Researcher: The target is a tRNA-specific adenosine deaminase from Pseudomonadota, possibly just one domain of it. Its sequence is: MSCAFSEARAAMERGEVPVGAVIVRNGKILSFAGNQTLGDRDPTSHAEILAIRRACSAENSERLTGCDLYVTLEPCAMCAAAISFARLRRLYFAAPDPKGGAVEHGARFFSQPTCHHAPEIYGGIRALEAAEMLTSFFLSRR

The starting nanobody, numbered sequentially along the chain like the target, is: QVQLQESGGGLVQAGGSLRLSCAASGSSISNDATGWYRQAPGKQREFVAISAYEQARYAGSVKGRFTISRDNAKNTVYLQMNSLEPEDTAVYYCNVNSVFDEYWGQGTQVTVSA

Predicted starting complex, target first:
């Protein structure tokens, strides 16, 4: 999770929502990303999407079997679907997102009958630290 | 526990080049994200570069001039700094992020004279 928080801080310095993501296989970091929707002018450039794309490119594969995703905020529905399509083994997330999350909230994507692959899910990892970063970002943008 | 020691800093004229080194000891960094940050006097520490596996990312202000690399056999991270400008003057810090832990070096001074 440490690298994911570093990417979240870097995103905040760019004026982006401070969300960071890291993909790991067997202790090895395969990819990392922060949110870039404003910088890329692309509403799909979430940290999770960028991390998945970068890891797949590096591994020359459309699948990340045996890989774990660490992300600082509960994934939205778009990212949850990407996690499923990538066949990720485990999802670790820090802060819950009652408004936009789709893992424990909203759509609860991995519980749906049309979801063909769900990772093992672990939420709440360093949740207070992640929530403080997000709160600080939004206050600075008032 | 990982310990980081930077070297290679110094005084250089604008337009010149330096290569910073960061030697890691205690355990291998081959699986980790490695990076460089810098802090100019009176300013906050800022991101310079980070790499892991097949990916590297740079601050906009150094893109195209700086290159991060590493030698896993020597357990060492490098920052090649070309076309240096006076605004690159700062203390440069090595950073290593594992899945679980974050480590920092003591810093090395880089001074770019006009």
């Amino acid at each position: 999770m440490s690298c994911a928080f570093s990417e979240a801080r870097a995103a905040m310095e760019r004026g982006e929502v401070p969300v960071g993501a890291v993909i790991v296989r067997n202790g090895k970091i395969l990819s990392f990303a922060g949110n870039q929707t404003l910088g890329d002018r692309d509403p799909t450039s979430h940290a999770e999407i960028l991390a998945i794309r970068r890891a797949c490119s590096a591994e020359n594969s459309e699948r990340l079997t045996g890989c774990d995703l660490y992300v600082t905020l509960e994934p939205c529905a778009m990212c949850a679907a990407a996690i499923s399509f990538a066949r990720l083994r485990r999802l670790y997330f820090a802060a819950p997102d009652p408004k936009g999350g789709a893992v424990e909230h909203g759509a609860r994507f991995f519980s749906q009958p049309t979801c063909h692959h769900a990772p093992e899910i672990y939420g709440g990892i360093r949740a207070l630290e992640a929530a403080e970063m997000l709160t600080s970002f939004f206050l600075s943008r008032r | 526990q990982v310990q980081l020691q930077e070297s290679g800093g110094g005084l250089v004229q604008a337009g010149g080049s330096l290569r910073l080194s960061c030697a890691a000891s205690g355990s291998s960094i081959s699986n980790d994200a490695t990076g460089w940050y810098r802090q100019a006097p009176g300013k906050q520490r800022e991101f310079v570069a980070i790499s892991a596996y097949e990916q590297a990312r740079y601050a906009g202000s150094v893109k195209g001039r700086f290159t991060i690399s590493r030698d896993n056999a020597k357990n060492t991270v490098y920052l090649q700094m070309n076309s240096l400008e006076p605004e690159d003057t700062a203390v440069y810090y090595c950073n290593v992020n594992s899945v679980f832990d974050e480590y920092w070096g003591q810093g090395t001074q880089v001074t770019v004279s006009a």

Where does it sit?

Modeller: On the target's N-terminal helix, the strands around Val24 to Phe32, and the helix carrying Ala58 and Glu59. Every structure and binding outcome here is computed, not measured. Each round is compared with the parent sequence, the best design up to then.

Researcher: Round one puts valine in place of Ala52, methionine in place of Tyr53 and phenylalanine in place of Asn97. In CDR2, Ala52 rests on the target's Ile29 and Phe32, while Tyr53 lies against its Lys28, Leu30 and Ala58 and hydrogen-bonds to its Glu59. Asn97, in CDR3, bonds to target Ser2. What happens?

Modeller: The design ranks far worse, with no reliable bound structure. Neither methionine nor phenylalanine can replace those polar groups, a possible cause, though the substitutions cannot be separated.

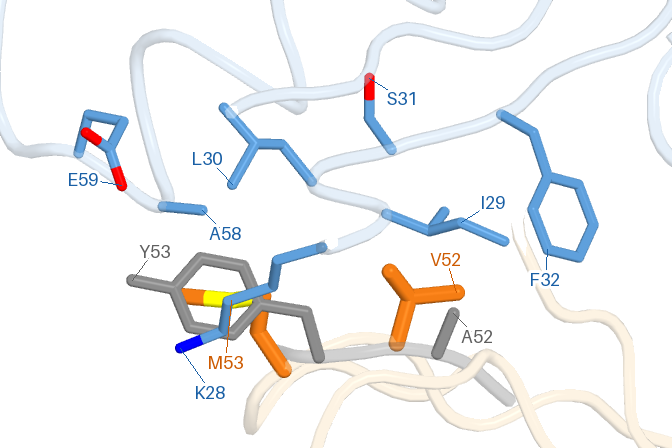
Methionine in place of Tyr53 and valine in place of Ala52 near target Ile29, Phe32 and Glu59, with old side chains gray, new ones orange and target residues blue. Throughout, dashed lines are the polar contacts of just the one model drawn; the text goes by what most predictions agree on, which may be fewer bonds.

Researcher: Next come glutamate in place of Ala33, methionine in place of Ser51, glutamate in place of Gln55 and tyrosine in place of Val99. Ala33 and Ser51 only graze the target. Gln55 bonds to the backbone of its Phe32, and Val99 nestles against its Val24, Gly27 and Tyr70.

Modeller: This is predicted to impair binding greatly, and the complex is too uncertain to read. Tyrosine may be too large for valine's niche, and glutamate lacks glutamine's hydrogen-bond donor.

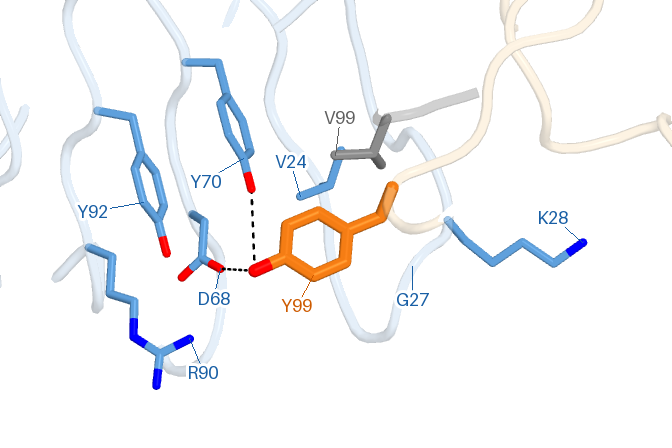
Tyrosine in place of Val99, near target Val24, Gly27 and Tyr70.

Researcher: What about threonine in place of Ala52, histidine in place of Arg57 and serine in place of Asn97? Arg57 forms a salt bridge with target Glu7, close to the like charge of target Arg14.

Modeller: They rank far worse, without a dependable placement. Histidine is shorter than arginine and mostly neutral, so losing the salt bridge may contribute.

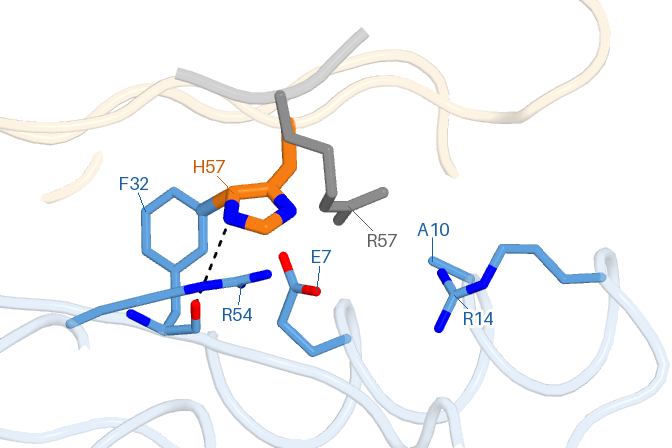
Histidine in place of Arg57, near target Glu7 and Arg14.

Researcher: Round four has histidine in place of Asn97, lysine in place of Ser98 and isoleucine in place of Phe100. Asn97 meets target Ser2 and Cys3; the other two only brush the target.

Modeller: The trio is predicted to boost binding greatly and becomes the parent sequence. His97 keeps the bond to target Ser2, presses against that residue and adds a bond to the backbone of Cys3. Binder Asp101 gains a backbone bond with Ser2, while Lys98 and Ile100 stay peripheral. A polar ring plausibly suits the start of this helix, but the gain belongs to the three together.

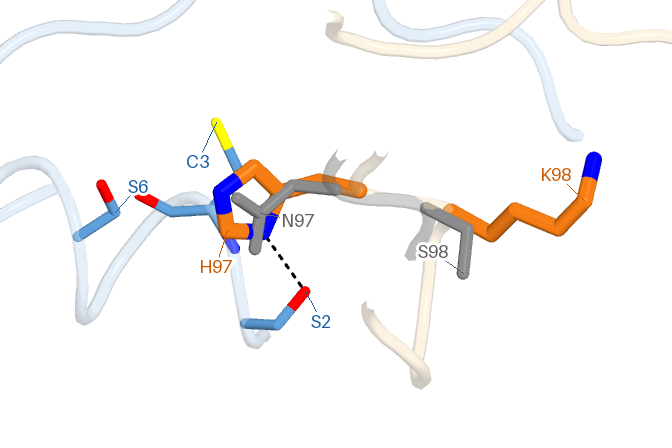
Histidine in place of Asn97 and lysine in place of Ser98, near target Ser2, Cys3 and Ser6.

Researcher: Now take threonine in place of Ser51, aspartate in place of Ala52, phenylalanine in place of Tyr53 and threonine in place of Val99. Ser51 skims target Phe32, and the others have the contacts already described.

Modeller: That ranks far worse and yields no trustworthy pose. Aspartate would put a charge against the target's hydrophobic Ile29 and Phe32, one of several possible costs.

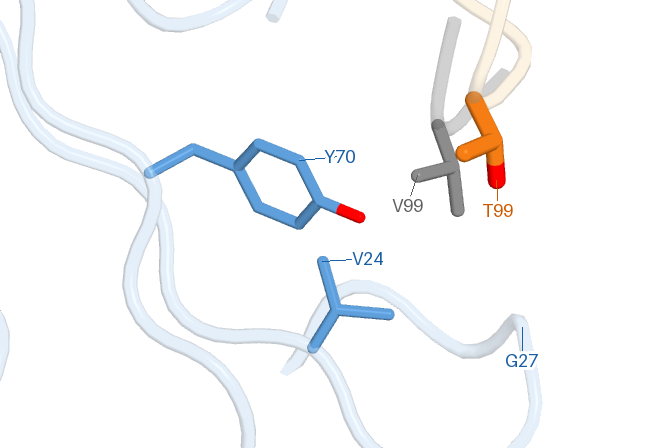
Threonine in place of Val99, overlaid on the earlier design's pose beside target Val24, Gly27 and Tyr70.

Researcher: And asparagine in place of Asp32, lysine in place of Glu54 and leucine in place of His97? Asp32 grazes target Ile29, Glu54 leans on target Ala58, and His97 bonds to target Ser2 and Cys3.

Modeller: Predicted binding is greatly diminished. Asn32 stays marginal and Lys54 gains a bond to the backbone of target Ala58. Leu97 still touches target Cys3 but loses histidine's hydrogen bonds, and neighbouring CDR3 contacts shift. That loss is the likeliest cause.

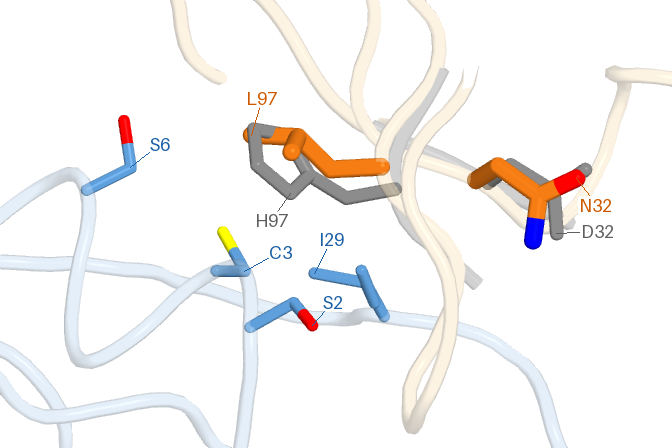
Leucine in place of His97 and asparagine in place of Asp32, near target Ser2, Cys3 and Ile29.

Researcher: How does isoleucine in place of Val99 fare alone? Besides filling its niche, the valine makes a backbone bond with target Met1.

Modeller: It ranks worse. Isoleucine keeps the same partners, and binder Asn31 even picks up contact with target Gly27, so the contacts don't explain it. The niche may be too snug for an extra carbon.

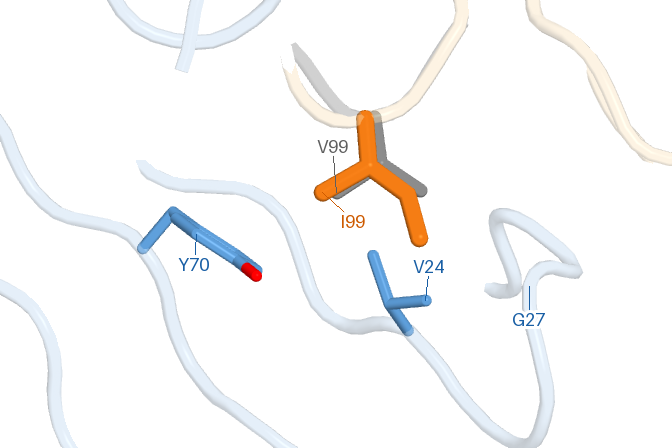
Isoleucine in place of Val99, beside target Val24, Gly27 and Tyr70.

Researcher: Round eight brings phenylalanine in place of Tyr53, phenylalanine in place of Ile100 and glutamate in place of Asp101. Tyr53 bonds to target Glu59, Ile100 skims the target's N-terminus, and Asp101 has its backbone bond with Ser2.

Modeller: The set is predicted to impair binding greatly. Phe100 reaches target Tyr70 and Glu101 keeps its bond. Phe53 retains most of tyrosine's neighbours but loses target Glu59, and binder Glu54 slips off Ala58. The missing hydroxyl is a reasonable suspect.

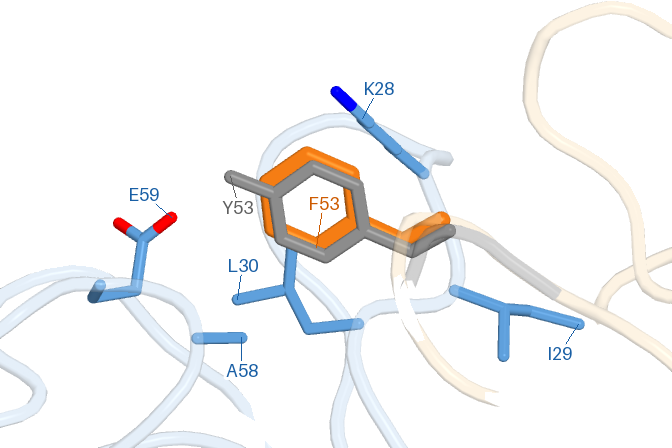
Phenylalanine in place of Tyr53, near target Lys28, Leu30, Ala58 and Glu59.

Researcher: Consider leucine in place of Ile50, glutamate in place of Ser51, tyrosine in place of Gln55 and isoleucine in place of Val99. The first three all border target Phe32, with Gln55 bonding to its backbone.

Modeller: This design ranks worse. Leu50 still meets Phe32, Glu51 hardly does, and Tyr55 trades the backbone bond for one to target Arg54. Ile99 keeps valine's contacts, but since it ranks worse alone, it could account for the drop.

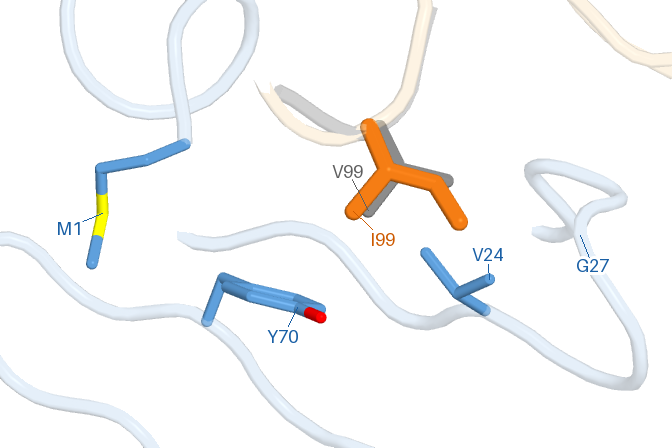
Isoleucine in place of Val99, with target Met1, Val24, Gly27 and Tyr70.

Researcher: Then there is tryptophan in place of Tyr53, tyrosine in place of Glu54, histidine in place of Arg57 and proline in place of Val99. The old residues contact the target's Glu59, Ala58, Glu7 and Met1, respectively.

Modeller: The result ranks far worse, with no credible docking. Proline lacks a backbone NH and restricts the loop, which could disturb the pairing with target Met1, while histidine again endangers the salt bridge.

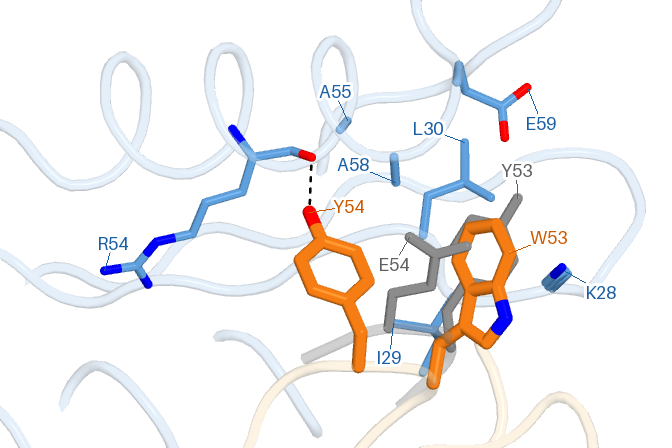
Tryptophan in place of Tyr53 and tyrosine in place of Glu54, near target Leu30, Ala58 and Glu59.

Researcher: What of leucine in place of Ser51, leucine in place of Tyr53, lysine in place of Arg57 and serine in place of Lys98? Ser51 and Lys98 are at the fringe, whereas Tyr53 and Arg57 each engage a target glutamate.

Modeller: They are predicted to diminish binding greatly, leaving the pose unresolved. Leucine cannot bond to target Glu59, and lysine keeps arginine's charge without its reach, so both polar links may suffer.

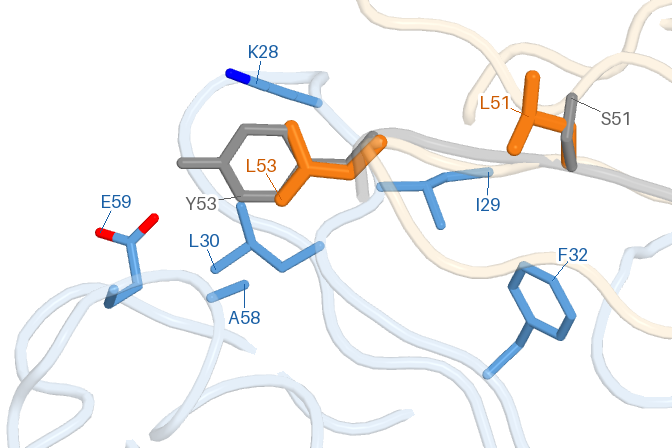
Leucine in place of both Tyr53 and Ser51, near target Leu30, Phe32 and Glu59.

Researcher: Round twelve is alanine in place of Glu54, whose side chain leans on target Ala58.

Modeller: It ranks about the same, and the parent sequence stays. Alanine scarcely reaches Ala58, suggesting that glutamate's contact brings little net benefit.

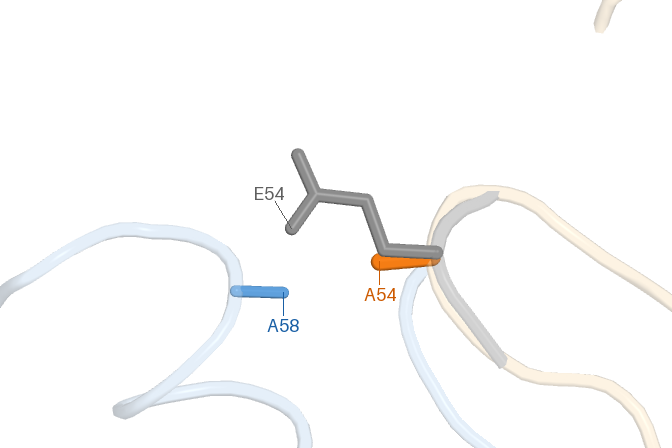
Alanine in place of Glu54, beside target Ala58.

Researcher: Next are phenylalanine in place of Asn31, methionine in place of Asp32, lysine in place of Tyr53 and tyrosine in place of Glu54. Asn31, in CDR1, touches target Lys28 and pairs backbones with Ile29, which Asp32 grazes. Tyr53 and Glu54 share target Ala58.

Modeller: These rank far worse, and no convincing complex emerges. Lysine gives up the aromatic ring and could bring a like charge near target Lys28, though the bulkier CDR1 residues may also matter.

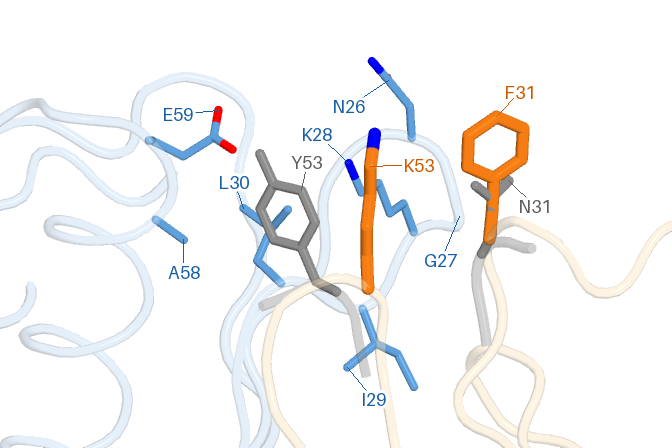
Lysine in place of Tyr53 and phenylalanine in place of Asn31, near target Lys28, Ile29 and Glu59.

Researcher: And tyrosine in place of Ile50, leucine in place of Gln55 and serine in place of His97? Ile50 and Gln55 flank target Phe32, and His97 holds target Ser2 and Cys3.

Modeller: The combination is predicted to impair binding greatly, with no clear binding mode. Tyrosine may crowd Phe32, leucine has no side-chain donor, and serine is probably too short to mimic histidine.

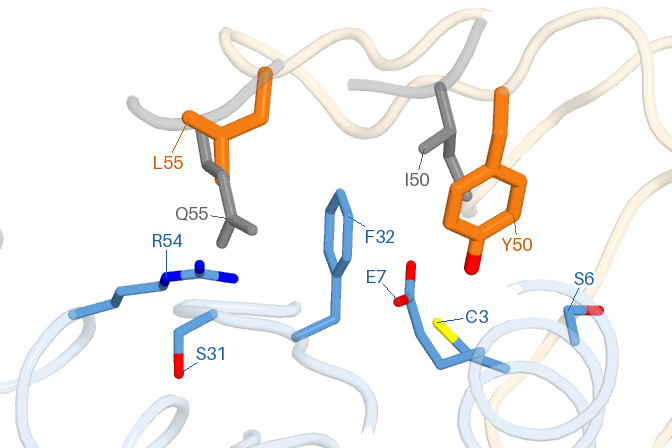
Tyrosine in place of Ile50 and leucine in place of Gln55, near target Ser6, Glu7 and Phe32.

Researcher: What does lysine in place of Glu54 do by itself, given glutamate's contact with target Ala58?

Modeller: It is predicted to improve binding, and joins the parent sequence. Lysine keeps that contact and adds a bond to Ala58's backbone. A positive group likely suits the exposed carbonyls at a helix's end. This also suggests lysine was not the problem in round six.

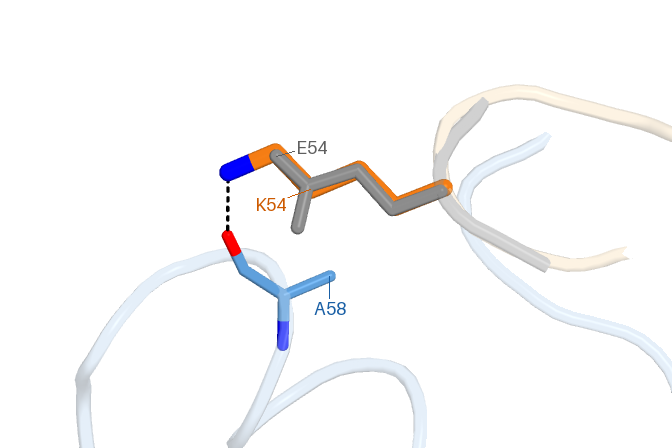
Lysine in place of Glu54, beside target Ala58.

Researcher: How about asparagine in place of Gln55, which rests on target Phe32 and bonds to its backbone?

Modeller: That ranks worse. Asparagine still touches Phe32 but loses the bond, presumably because it is a carbon too short with the loop in this position.

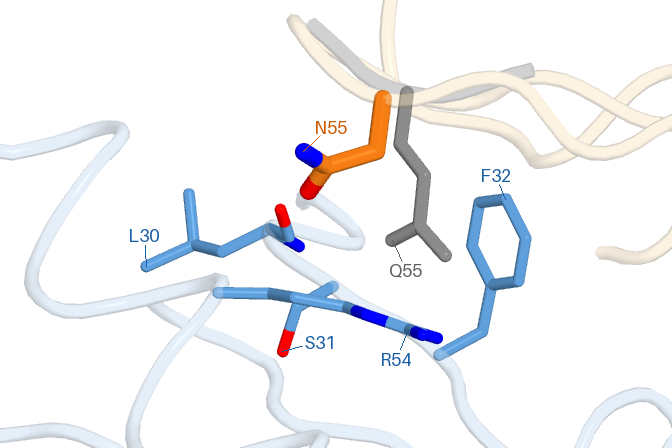
Asparagine in place of Gln55, near target Ser31, Phe32 and Arg54.

Researcher: Round seventeen combines leucine in place of Ile50, alanine in place of Lys54, asparagine in place of Gln55 and serine in place of Ala56. Ile50 and Gln55 contact target Phe32, Lys54 bonds to target Ala58, and Ala56 has no lasting partner.

Modeller: Together they are predicted to boost binding, and all four are carried forward. Ala54 now pairs backbones with target Leu30 and touches Ser31. Asn55 makes the bond to Phe32's backbone and meets target Arg54. Leu50 stays on Phe32, Ser56 skims it, and binder Arg57 joins them. Binder Ala33 replaces Ala52 against target Ile29. CDR2 seems to settle differently along the strand, which would explain why asparagine reaches here, but no single substitution can take the credit.

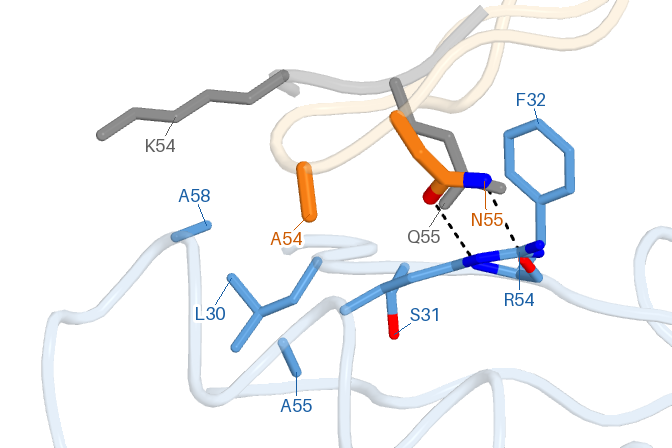
Asparagine in place of Gln55 and alanine in place of Lys54, near target Leu30, Ser31, Phe32 and Arg54.

Researcher: And leucine in place of Tyr53, which still spans target Lys28, Leu30, Ala58 and Glu59?

Modeller: It ranks worse. Leucine keeps Lys28 and Leu30 and gains a backbone bond with the latter, but loses Ala58 and Glu59. Tyrosine's length and hydroxyl apparently let it bridge the target's strand and helix.

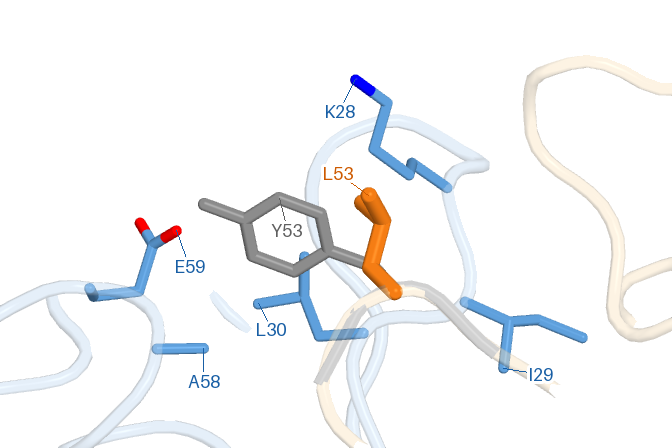
Leucine in place of Tyr53, near target Lys28, Leu30, Ala58 and Glu59.

Researcher: Which design is best overall?

Modeller: The one from round seventeen, which ranks far better than the start and has a confidently predicted interface. It combines that round's substitutions with His97, Lys98 and Ile100: QVQLQESGGGLVQAGGSLRLSCAASGSSISNDATGWYRQAPGKQREFVALSAYANSRYAGSVKGRFTISRDNAKNTVYLQMNSLEPEDTAVYYCNVHKVIDEYWGQGTQVTVSA

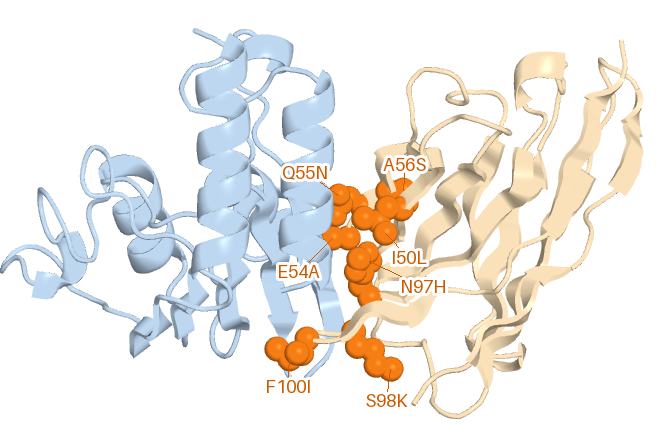
The final complex, with the target pale blue, the binder pale orange and side chains that differ from the start as orange spheres.

Researcher: So what does this target want from a binder?

Modeller: The predictions favor tyrosine at binder position 53, reaching target Glu59, and valine at 99, fitted against target Val24, Gly27 and Tyr70. Single substitutions support both. Position 55 wants an amide able to reach the backbone of target Phe32, with the right length depending on its neighbours. At 54, lysine suits the helix end, while alanine accompanies backbone pairing with the strand in the best design.

Evidence from combined substitutions favors histidine at 97 for target Ser2 and Cys3, arginine at 57 for target Glu7, and an aliphatic residue at 50 and alanine at 52 against target Phe32. Binder Asn31's backbone pairing and framework Tyr37's bond to target Ser6 persist from start to finish. The predictions argue against enlarging Val99, replacing Tyr53, or trading hydrogen-bonding side chains at 55 and 97 for purely hydrophobic ones.